Fitting a minibinder to a LexA family protein

This site on a LexA family protein mixes aromatic rings, small residues and charged side chains of both signs. A binder has to cover the nonpolar surfaces while compensating polar groups for the water they lose. Ours is a helical minibinder of 89 residues.

Target sequence: MGHHKVDYLTDIQERVLACIREHIAEDGEAPTVAEISVGVGRSVGAVHYQLRELEAKHAIALEPRRARGIRLT

Starting binder: MSLSEEEVREEAREALRRLVKMKGGQEAIAEFLSEMPGGKNPDPEEYANLGLSDPDIEDIVEDFVHKWENSDDPEVYERILRKLVEAAQ

Computed backbone of the complex, before any changes:
Amino acid sequence: MGHHKVDYLTDIQERVLACIREHIAEDGEAPTVAEISVGVGRSVGAVHYQLRELEAKHAIALEPRRARGIRLT
Amino acid sequence: MSLSEEEVREEAREALRRLVKMKGGQEAIAEFLSEMPGGKNPDPEEYANLGLSDPDIEDIVEDFVHKWENSDDPEVYERILRKLVEAAQ
């Protein structure tokens, strides 16, 4: 296969990451989990799981106790 | 005896589908999600009361299969899956 990605992300993980990037570009701040849920069409709990996986893969950093605590790395 | 990718995928999908409909199934799902190596080790309570739709289930299954396929110790993931399947009985 001619894939050149360094790190593997699942399709939904890529969609969540894209949603975060677009929200920051358009609104100047990170989305909440609820906003991501609407943006990708998945439940809040499922988005929360995917955010933890993206954090473990070092694609984002999560700041606890902040509503807009997602940061790109 | 090793499991195939299709067997792992099908077992995980079926177990999660059953658990979503079961009394007490949300607790088993939360434990499953919290036990996967490679993720942050969150309290299972973070995943309590998940309302998983079929697309949510497929996403979780894809992540599990990827972790299992790329693990140096796939038996860890196979034990987690067996525990999930047993909970879905």
């Amino acid at each position: 296969m001619g894939h050149h990605k360094v790190d593997y992300l699942t399709d939904i993980q890529e969609r969540v990451l894209a949603c975060i990037r677009e929200h920051i570009a358009e609104d100047g701040e990170a989305p909440t989990v609820a906003e991501i849920s609407v943006g990708v069409g998945r439940s809040v709990g499922a988005v929360h799981y995917q955010l933890r996986e993206l954090e473990a893969k070092h694609a984002i950093a999560l700041e606890p106790r902040r509503a807009r605590g997602i940061r790109l790395t | 005896m090793s499991l195939s990718e299709e067997e792992v995928r099908e077992e995980a999908r079926e177990a999660l589908r059953r658990l979503v409909k079961m009394k007490g199934g949300q607790e088993a799902i939360a434990e499953f999600l919290s036990e996967m190596p490679g993720g942050k080790n969150p309290d299972p309570e973070e995943y309590a009361n998940l309302g998983l739709s079929d697309p949510d289930i497929e996403d979780i299954v894809e992540d599990f299969v990827h972790k299992w396929e790329n693990s140096d110790d796939p038996e860890v993931y196979e034990r987690i899956l067996r525990k999930l399947v047993e909970a879905a009985q």

All structures and outcomes here are computed rather than measured, with each effect judged by comparing predicted interfaces. At the start, the binder meets the target mainly through helix 3 and the loop before it. Each design is made from, and compared with, the best so far, called the working design.

1. His66→Asn and Asn70→His, both in binder helix 3, increase predicted affinity. Asn66 lies against target Tyr8 as the histidine did, while position 70, previously without a steady contact, now reaches the same ring. That extra coverage may explain the gain, though neither replacement is tested alone. Both enter the working design.

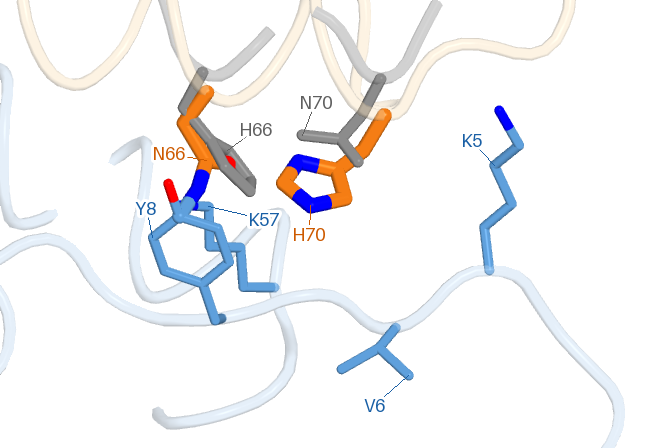
His66→Asn and Asn70→His, with old side chains gray, new ones orange, and target residues including Val6 and Tyr8 blue. Here and below, any dashes link polar atoms that lie close in one sampled model; the text counts only contacts that most of the models share.

2. With Leu33→Phe, Lys40→His, Asp56→Gln and Asp63→Ser, predicted binding is greatly reduced. Binder Asp63 had hydrogen-bonded to target Gln13 and Tyr49, and serine may be too short to do so. However, no reliable complex emerges, so the cause remains open.

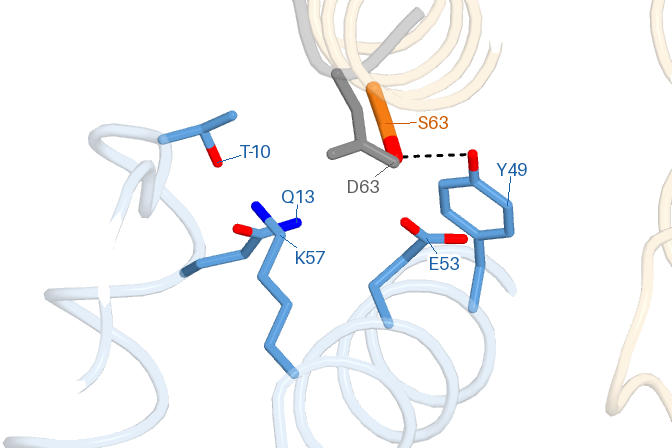
Asp63→Ser with target Gln13, Tyr49, Glu53 and Lys57.

3. Asp63→Asn alone, in helix 3, makes the modelled interaction much stronger. The aspartate formed a salt bridge with target Lys57 but sat close to the negative charge of target Glu53. Asparagine, similar in size but neutral and able to donate hydrogen bonds, bonds to both while keeping the bonds to target Gln13 and Tyr49. Turning a repulsion into a hydrogen bond probably outweighs losing the salt bridge. Asn63 is carried forward.

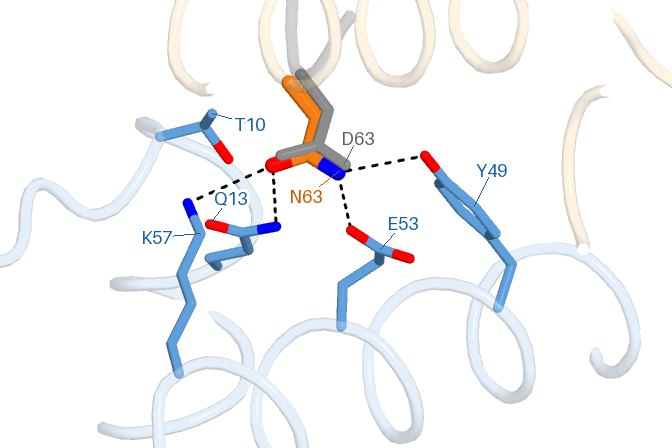
Asp63→Asn among target Thr10, Gln13, Tyr49, Glu53 and Lys57.

4. Met36→Asn, Asp59→Glu, Glu62→Lys and Asp72→Ser give a far poorer predicted binder, which cannot be placed with confidence. Binder Met36 had rested against target Arg52 and Ala56, Asp59 had paired with target Arg42, and Glu62 had touched target Thr10. Altered length or charge could disturb any of these.

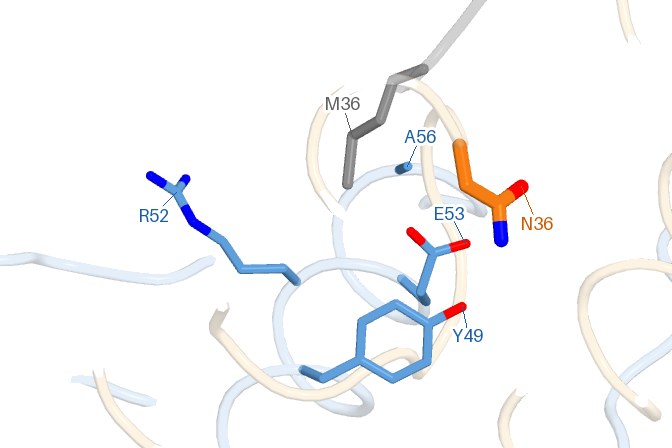
Met36→Asn with target Arg52, Glu53 and Ala56.

5. Gly39→Val, in the binder loop, decreases predicted affinity. The glycine had no steady contact, and valine only grazes target Arg52, Glu53 and Ala56. Binder Lys40 gains a backbone hydrogen bond to target Arg52, but binder Met36 and Asn63 lose packing. The branched residue may reshape the loop at its neighbours' expense, and the working design stands.

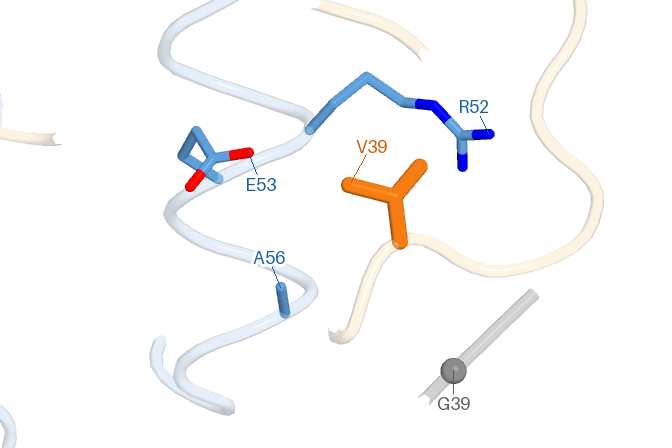
Gly39→Val beside target Arg52, Glu53 and Ala56.

6. Leu33→Phe, Gly39→Val, Gly51→Asp and Pro55→Ala improve predicted binding. The binder shifts, with Phe33 in helix 2 taking over leucine's contact with target Tyr49 and Ala55 settling more fully against target Arg42. Binder Leu52 meets target Ala46, and Asp56 adds a bond to the backbone of target Ser43, which position 51 still only brushes. Since Val39 alone was unfavorable, some combination of the other replacements probably supplies the benefit. All four are kept.

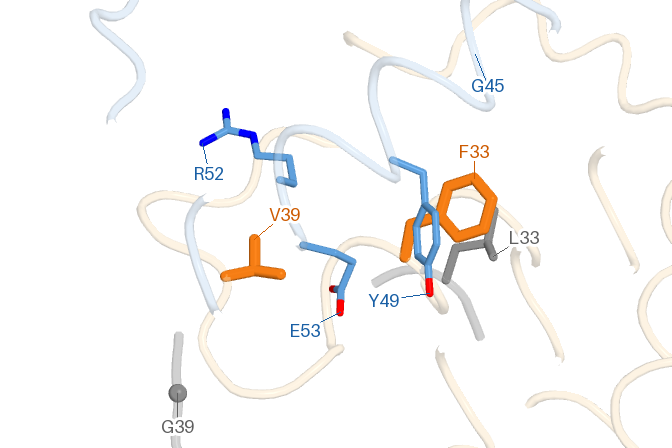
Leu33→Phe and Gly39→Val with target Tyr49, Arg52 and Glu53.

7. Leu50→Asp, in the loop, leaves predicted binding essentially unchanged. Aspartate keeps leucine's contact with target Gly45 and adds hydrogen bonds to that residue's backbone and to target Ser43. These may only repay the cost of stripping water from a carboxylate. Leu50 stays.

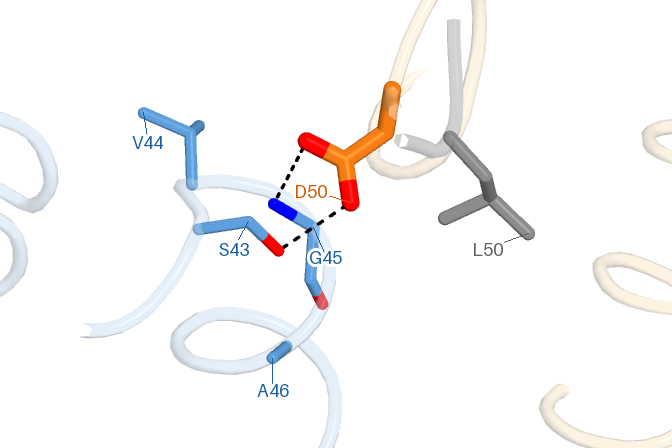
Leu50→Asp beside target Ser43 and Gly45.

8. After His70→Tyr in helix 3, predicted affinity is about the same. Histidine touched target Val6 and Tyr8, whereas tyrosine retains only the latter, and binder Val39 gains packing against target Arg52. Either ring seems adequate here, and the working design keeps His70.

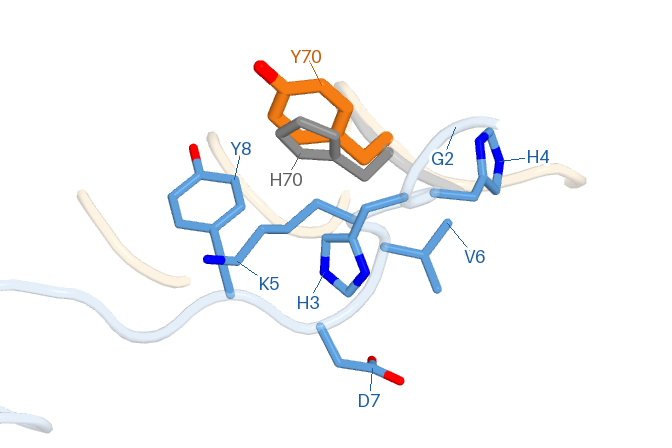
His70→Tyr near target Val6 and Tyr8.

9. Pro37→Gln, Leu50→Phe, Glu62→Gln and Asn66→Gln make the modelled interaction much weaker. The glutamines add hydrogen bonds to target Glu53 and the backbones of target Asp11 and Leu9, while Phe50 stays on target Gly45. But the binder moves, separating its Met36 from target Glu53 and its Tyr47 from target His48. The new bonds apparently do not compensate for the disturbed fit.

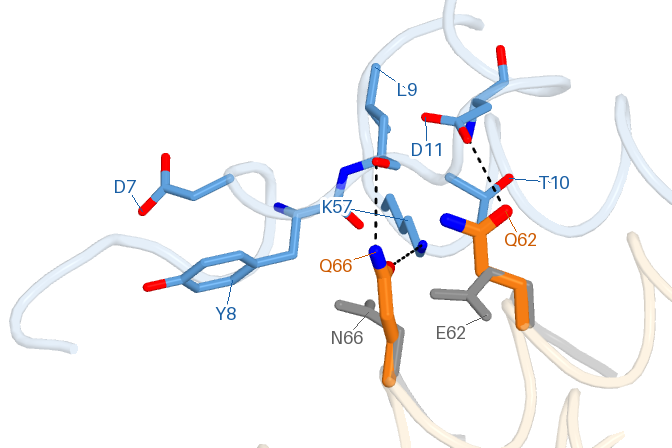
Asn66→Gln and Glu62→Gln with target Tyr8, Leu9, Thr10 and Asp11.

10. With Lys40→Asn, Leu52→Phe, Asp56→Ala and Asn66→Gly, predicted affinity decreases sharply. The binder shifts, positions 40, 52 and 56 lose steady contact, and Gly66 hardly reaches target Tyr8. Alanine cannot reproduce the aspartate's hydrogen bonds to target Ser43, one plausible cause among several.

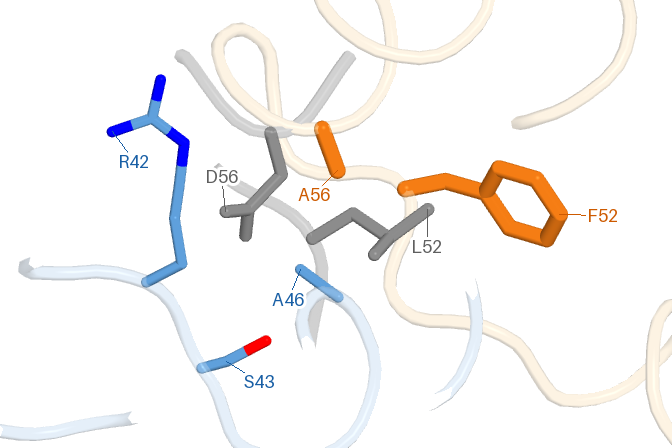
Asp56→Ala and Leu52→Phe with target Arg42, Ser43 and Ala46.

11. The loop replacements Asp51→Glu and Leu52→Phe yield a poorer predicted binder. Position 51 remains marginal, while phenylalanine touches target Gly45 as well as Ala46. Binder Asp56 loses its bond to the backbone of target Ser43, suggesting that added bulk nearby disturbs its alignment.

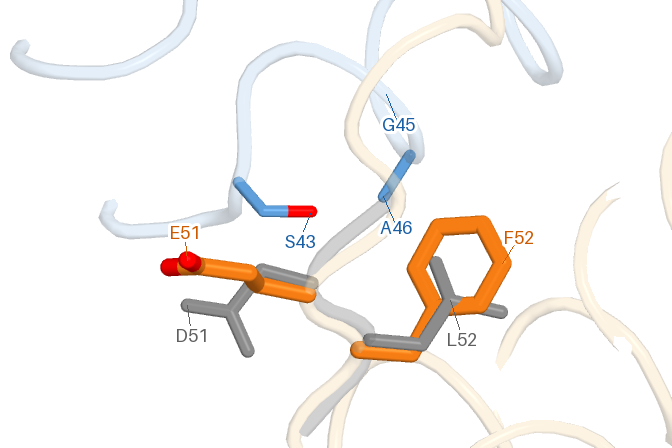
Leu52→Phe and Asp51→Glu near target Ser43, Gly45 and Ala46.

12. Phe33→Asp and Tyr47→His greatly reduce predicted binding. Both original rings lay against target Tyr49. Asp33 still touches it and forms a salt bridge with target Arg52, but also brings negative charge near target Glu53. His47 loses target His48 and only skims target Tyr49. Repulsion and lost aromatic packing may both contribute.

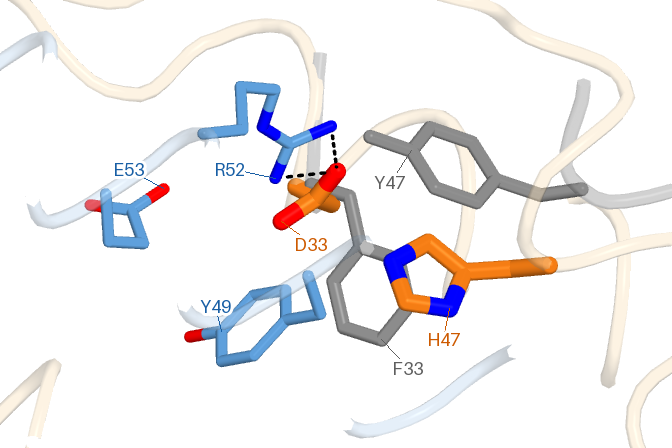
Tyr47→His and Phe33→Asp with target Tyr49, Arg52 and Glu53.

13. With Lys40→Tyr and Asp59→Asn, the modelled interaction gets far weaker. The binder repositions, and Tyr40 lacks lysine's packing against target Glu55 and its backbone bond to target Arg52. Asn59 trades a salt bridge with target Arg42 for hydrogen bonds to target Thr10 and Gln50, while binder Asp56 takes up the arginine. Unlike at position 63, there was no evident repulsion to relieve, though either replacement could be responsible.

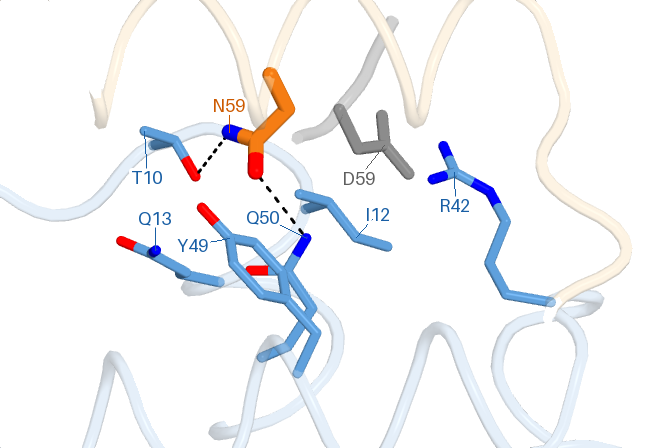
Asp59→Asn with target Thr10, Ile12, Arg42 and Gln50.

14. Asn41→Gln and Asn63→Pro cause a large decrease in predicted affinity. Position 41 stays at the fringe of target Arg52. Proline keeps contact with target Thr10 but loses all of Asn63's hydrogen bonds and may strain helix 3, making it the likelier cause.

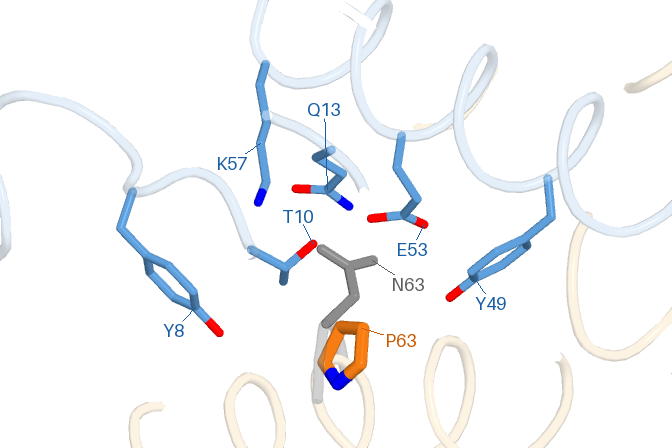
Asn63→Pro with target Thr10, Gln13, Tyr49 and Glu53.

15. Asn63→Leu alone gives a much poorer predicted binder, with no dependable bound arrangement. Leucine is close to asparagine in size and suits a helix, but its side chain cannot hydrogen-bond. This suggests that the position needs polar chemistry as well as shape.

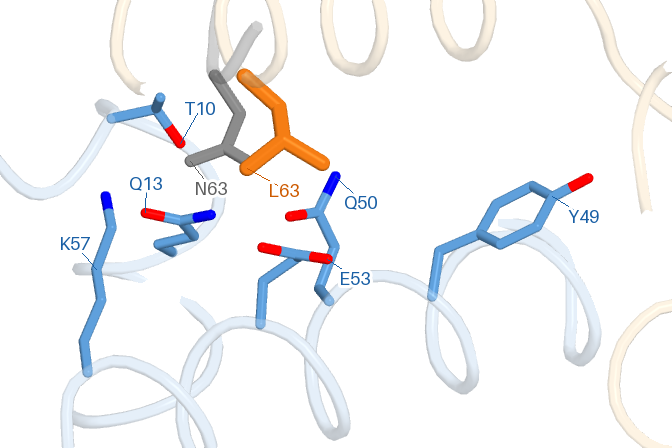
Asn63→Leu with target Gln13, Tyr49, Glu53 and Lys57.

16. Leu50→Glu and His70→Phe reduce predicted binding. Glu50 loses leucine's contact with target Gly45, and Phe70 loses histidine's contacts with target Val6 and Tyr8. Aspartate and tyrosine were tolerated at these respective positions, so glutamate's extra length or the lack of a polar group on the ring may matter.

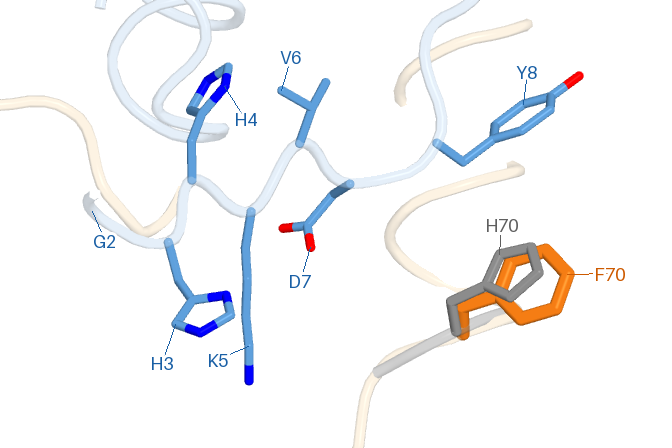
His70→Phe with target Val6 and Tyr8.

17. Asn41→Lys and Asp51→Asn leave the modelled interaction about as strong as before. These loop positions still only brush target Arg52 and Ser43, respectively. Elsewhere, new salt bridges to target Glu55 and Lys5 may offset lost packing and a lost backbone bond. Neither replacement is kept.

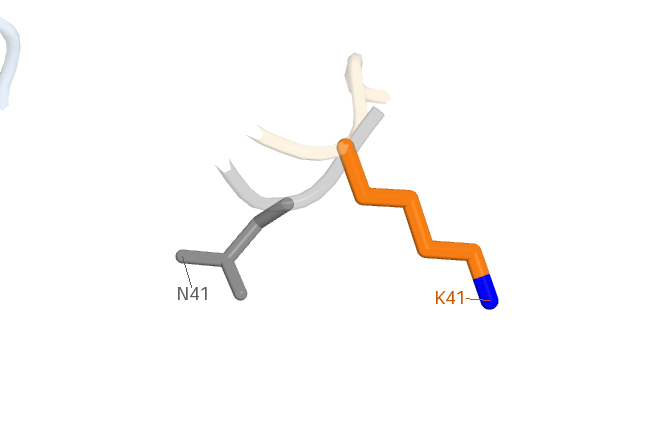
Asn41→Lys, with no target residue close enough to be drawn.

18. With Glu5→Gln, Tyr47→Trp, Asp51→Ala and Asp59→Asn, predicted affinity decreases steeply. There is no trustworthy complex to inspect. Binder positions 5 and 51 had little or no contact, so suspicion falls on the larger ring beside target His48 and Tyr49, or the missing charge opposite target Arg42.

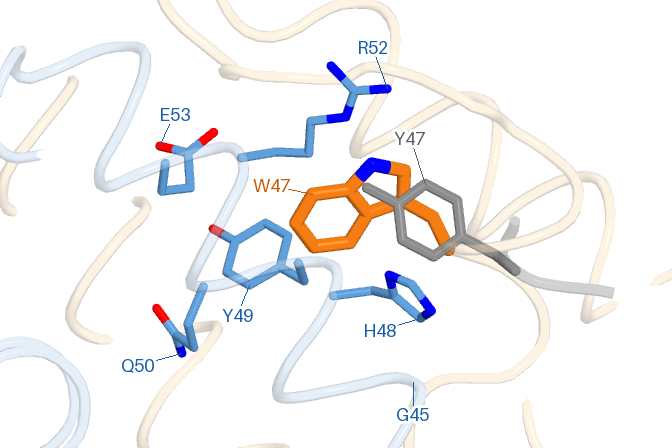
Tyr47→Trp with target His48, Tyr49 and Arg52.

Design 6 is the best overall, and a far better predicted binder than the start. It carries Leu33→Phe, Gly39→Val, Gly51→Asp, Pro55→Ala, Asp63→Asn, His66→Asn and Asn70→His.

Final binder: MSLSEEEVREEAREALRRLVKMKGGQEAIAEFFSEMPGVKNPDPEEYANLDLSDADIEDIVENFVNKWEHSDDPEVYERILRKLVEAAQ

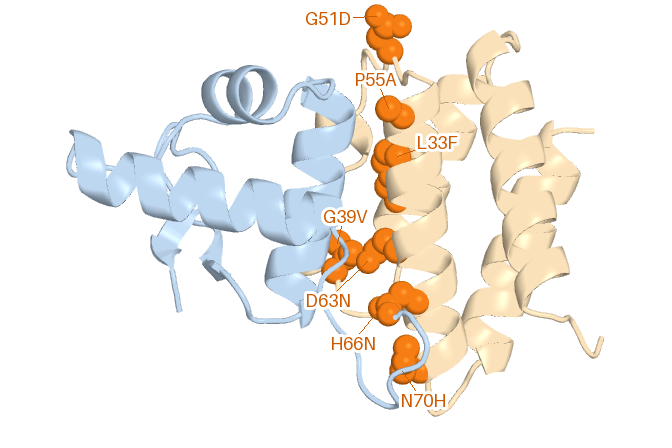
The final complex, with the target pale blue, the binder pale orange, and side chains that differ from the start as orange spheres.

The predictions most clearly favor asparagine at binder position 63, a small neutral amide that bonds to target Gln13, Tyr49, Glu53 and Lys57. Nearby, they favor nonpolar cover for target Tyr49, supplied by binder Phe33, Tyr47 and Ile60. They also support keeping aspartates at 56 and 59, facing target Ser43 and Arg42, although these preferences and the one for nonpolar cover rest on combined replacements. Target Tyr8 is well served by binder Asn66 with histidine or tyrosine at 70, and target Gly45 accepts leucine or aspartate at binder position 50.

The predictions disfavor negative charge beside target Glu53, a nonpolar residue at binder position 63 and, less certainly, extra bulk at 52. Added hydrogen bonds or salt bridges appear to offer little when they come at the cost of the established fit.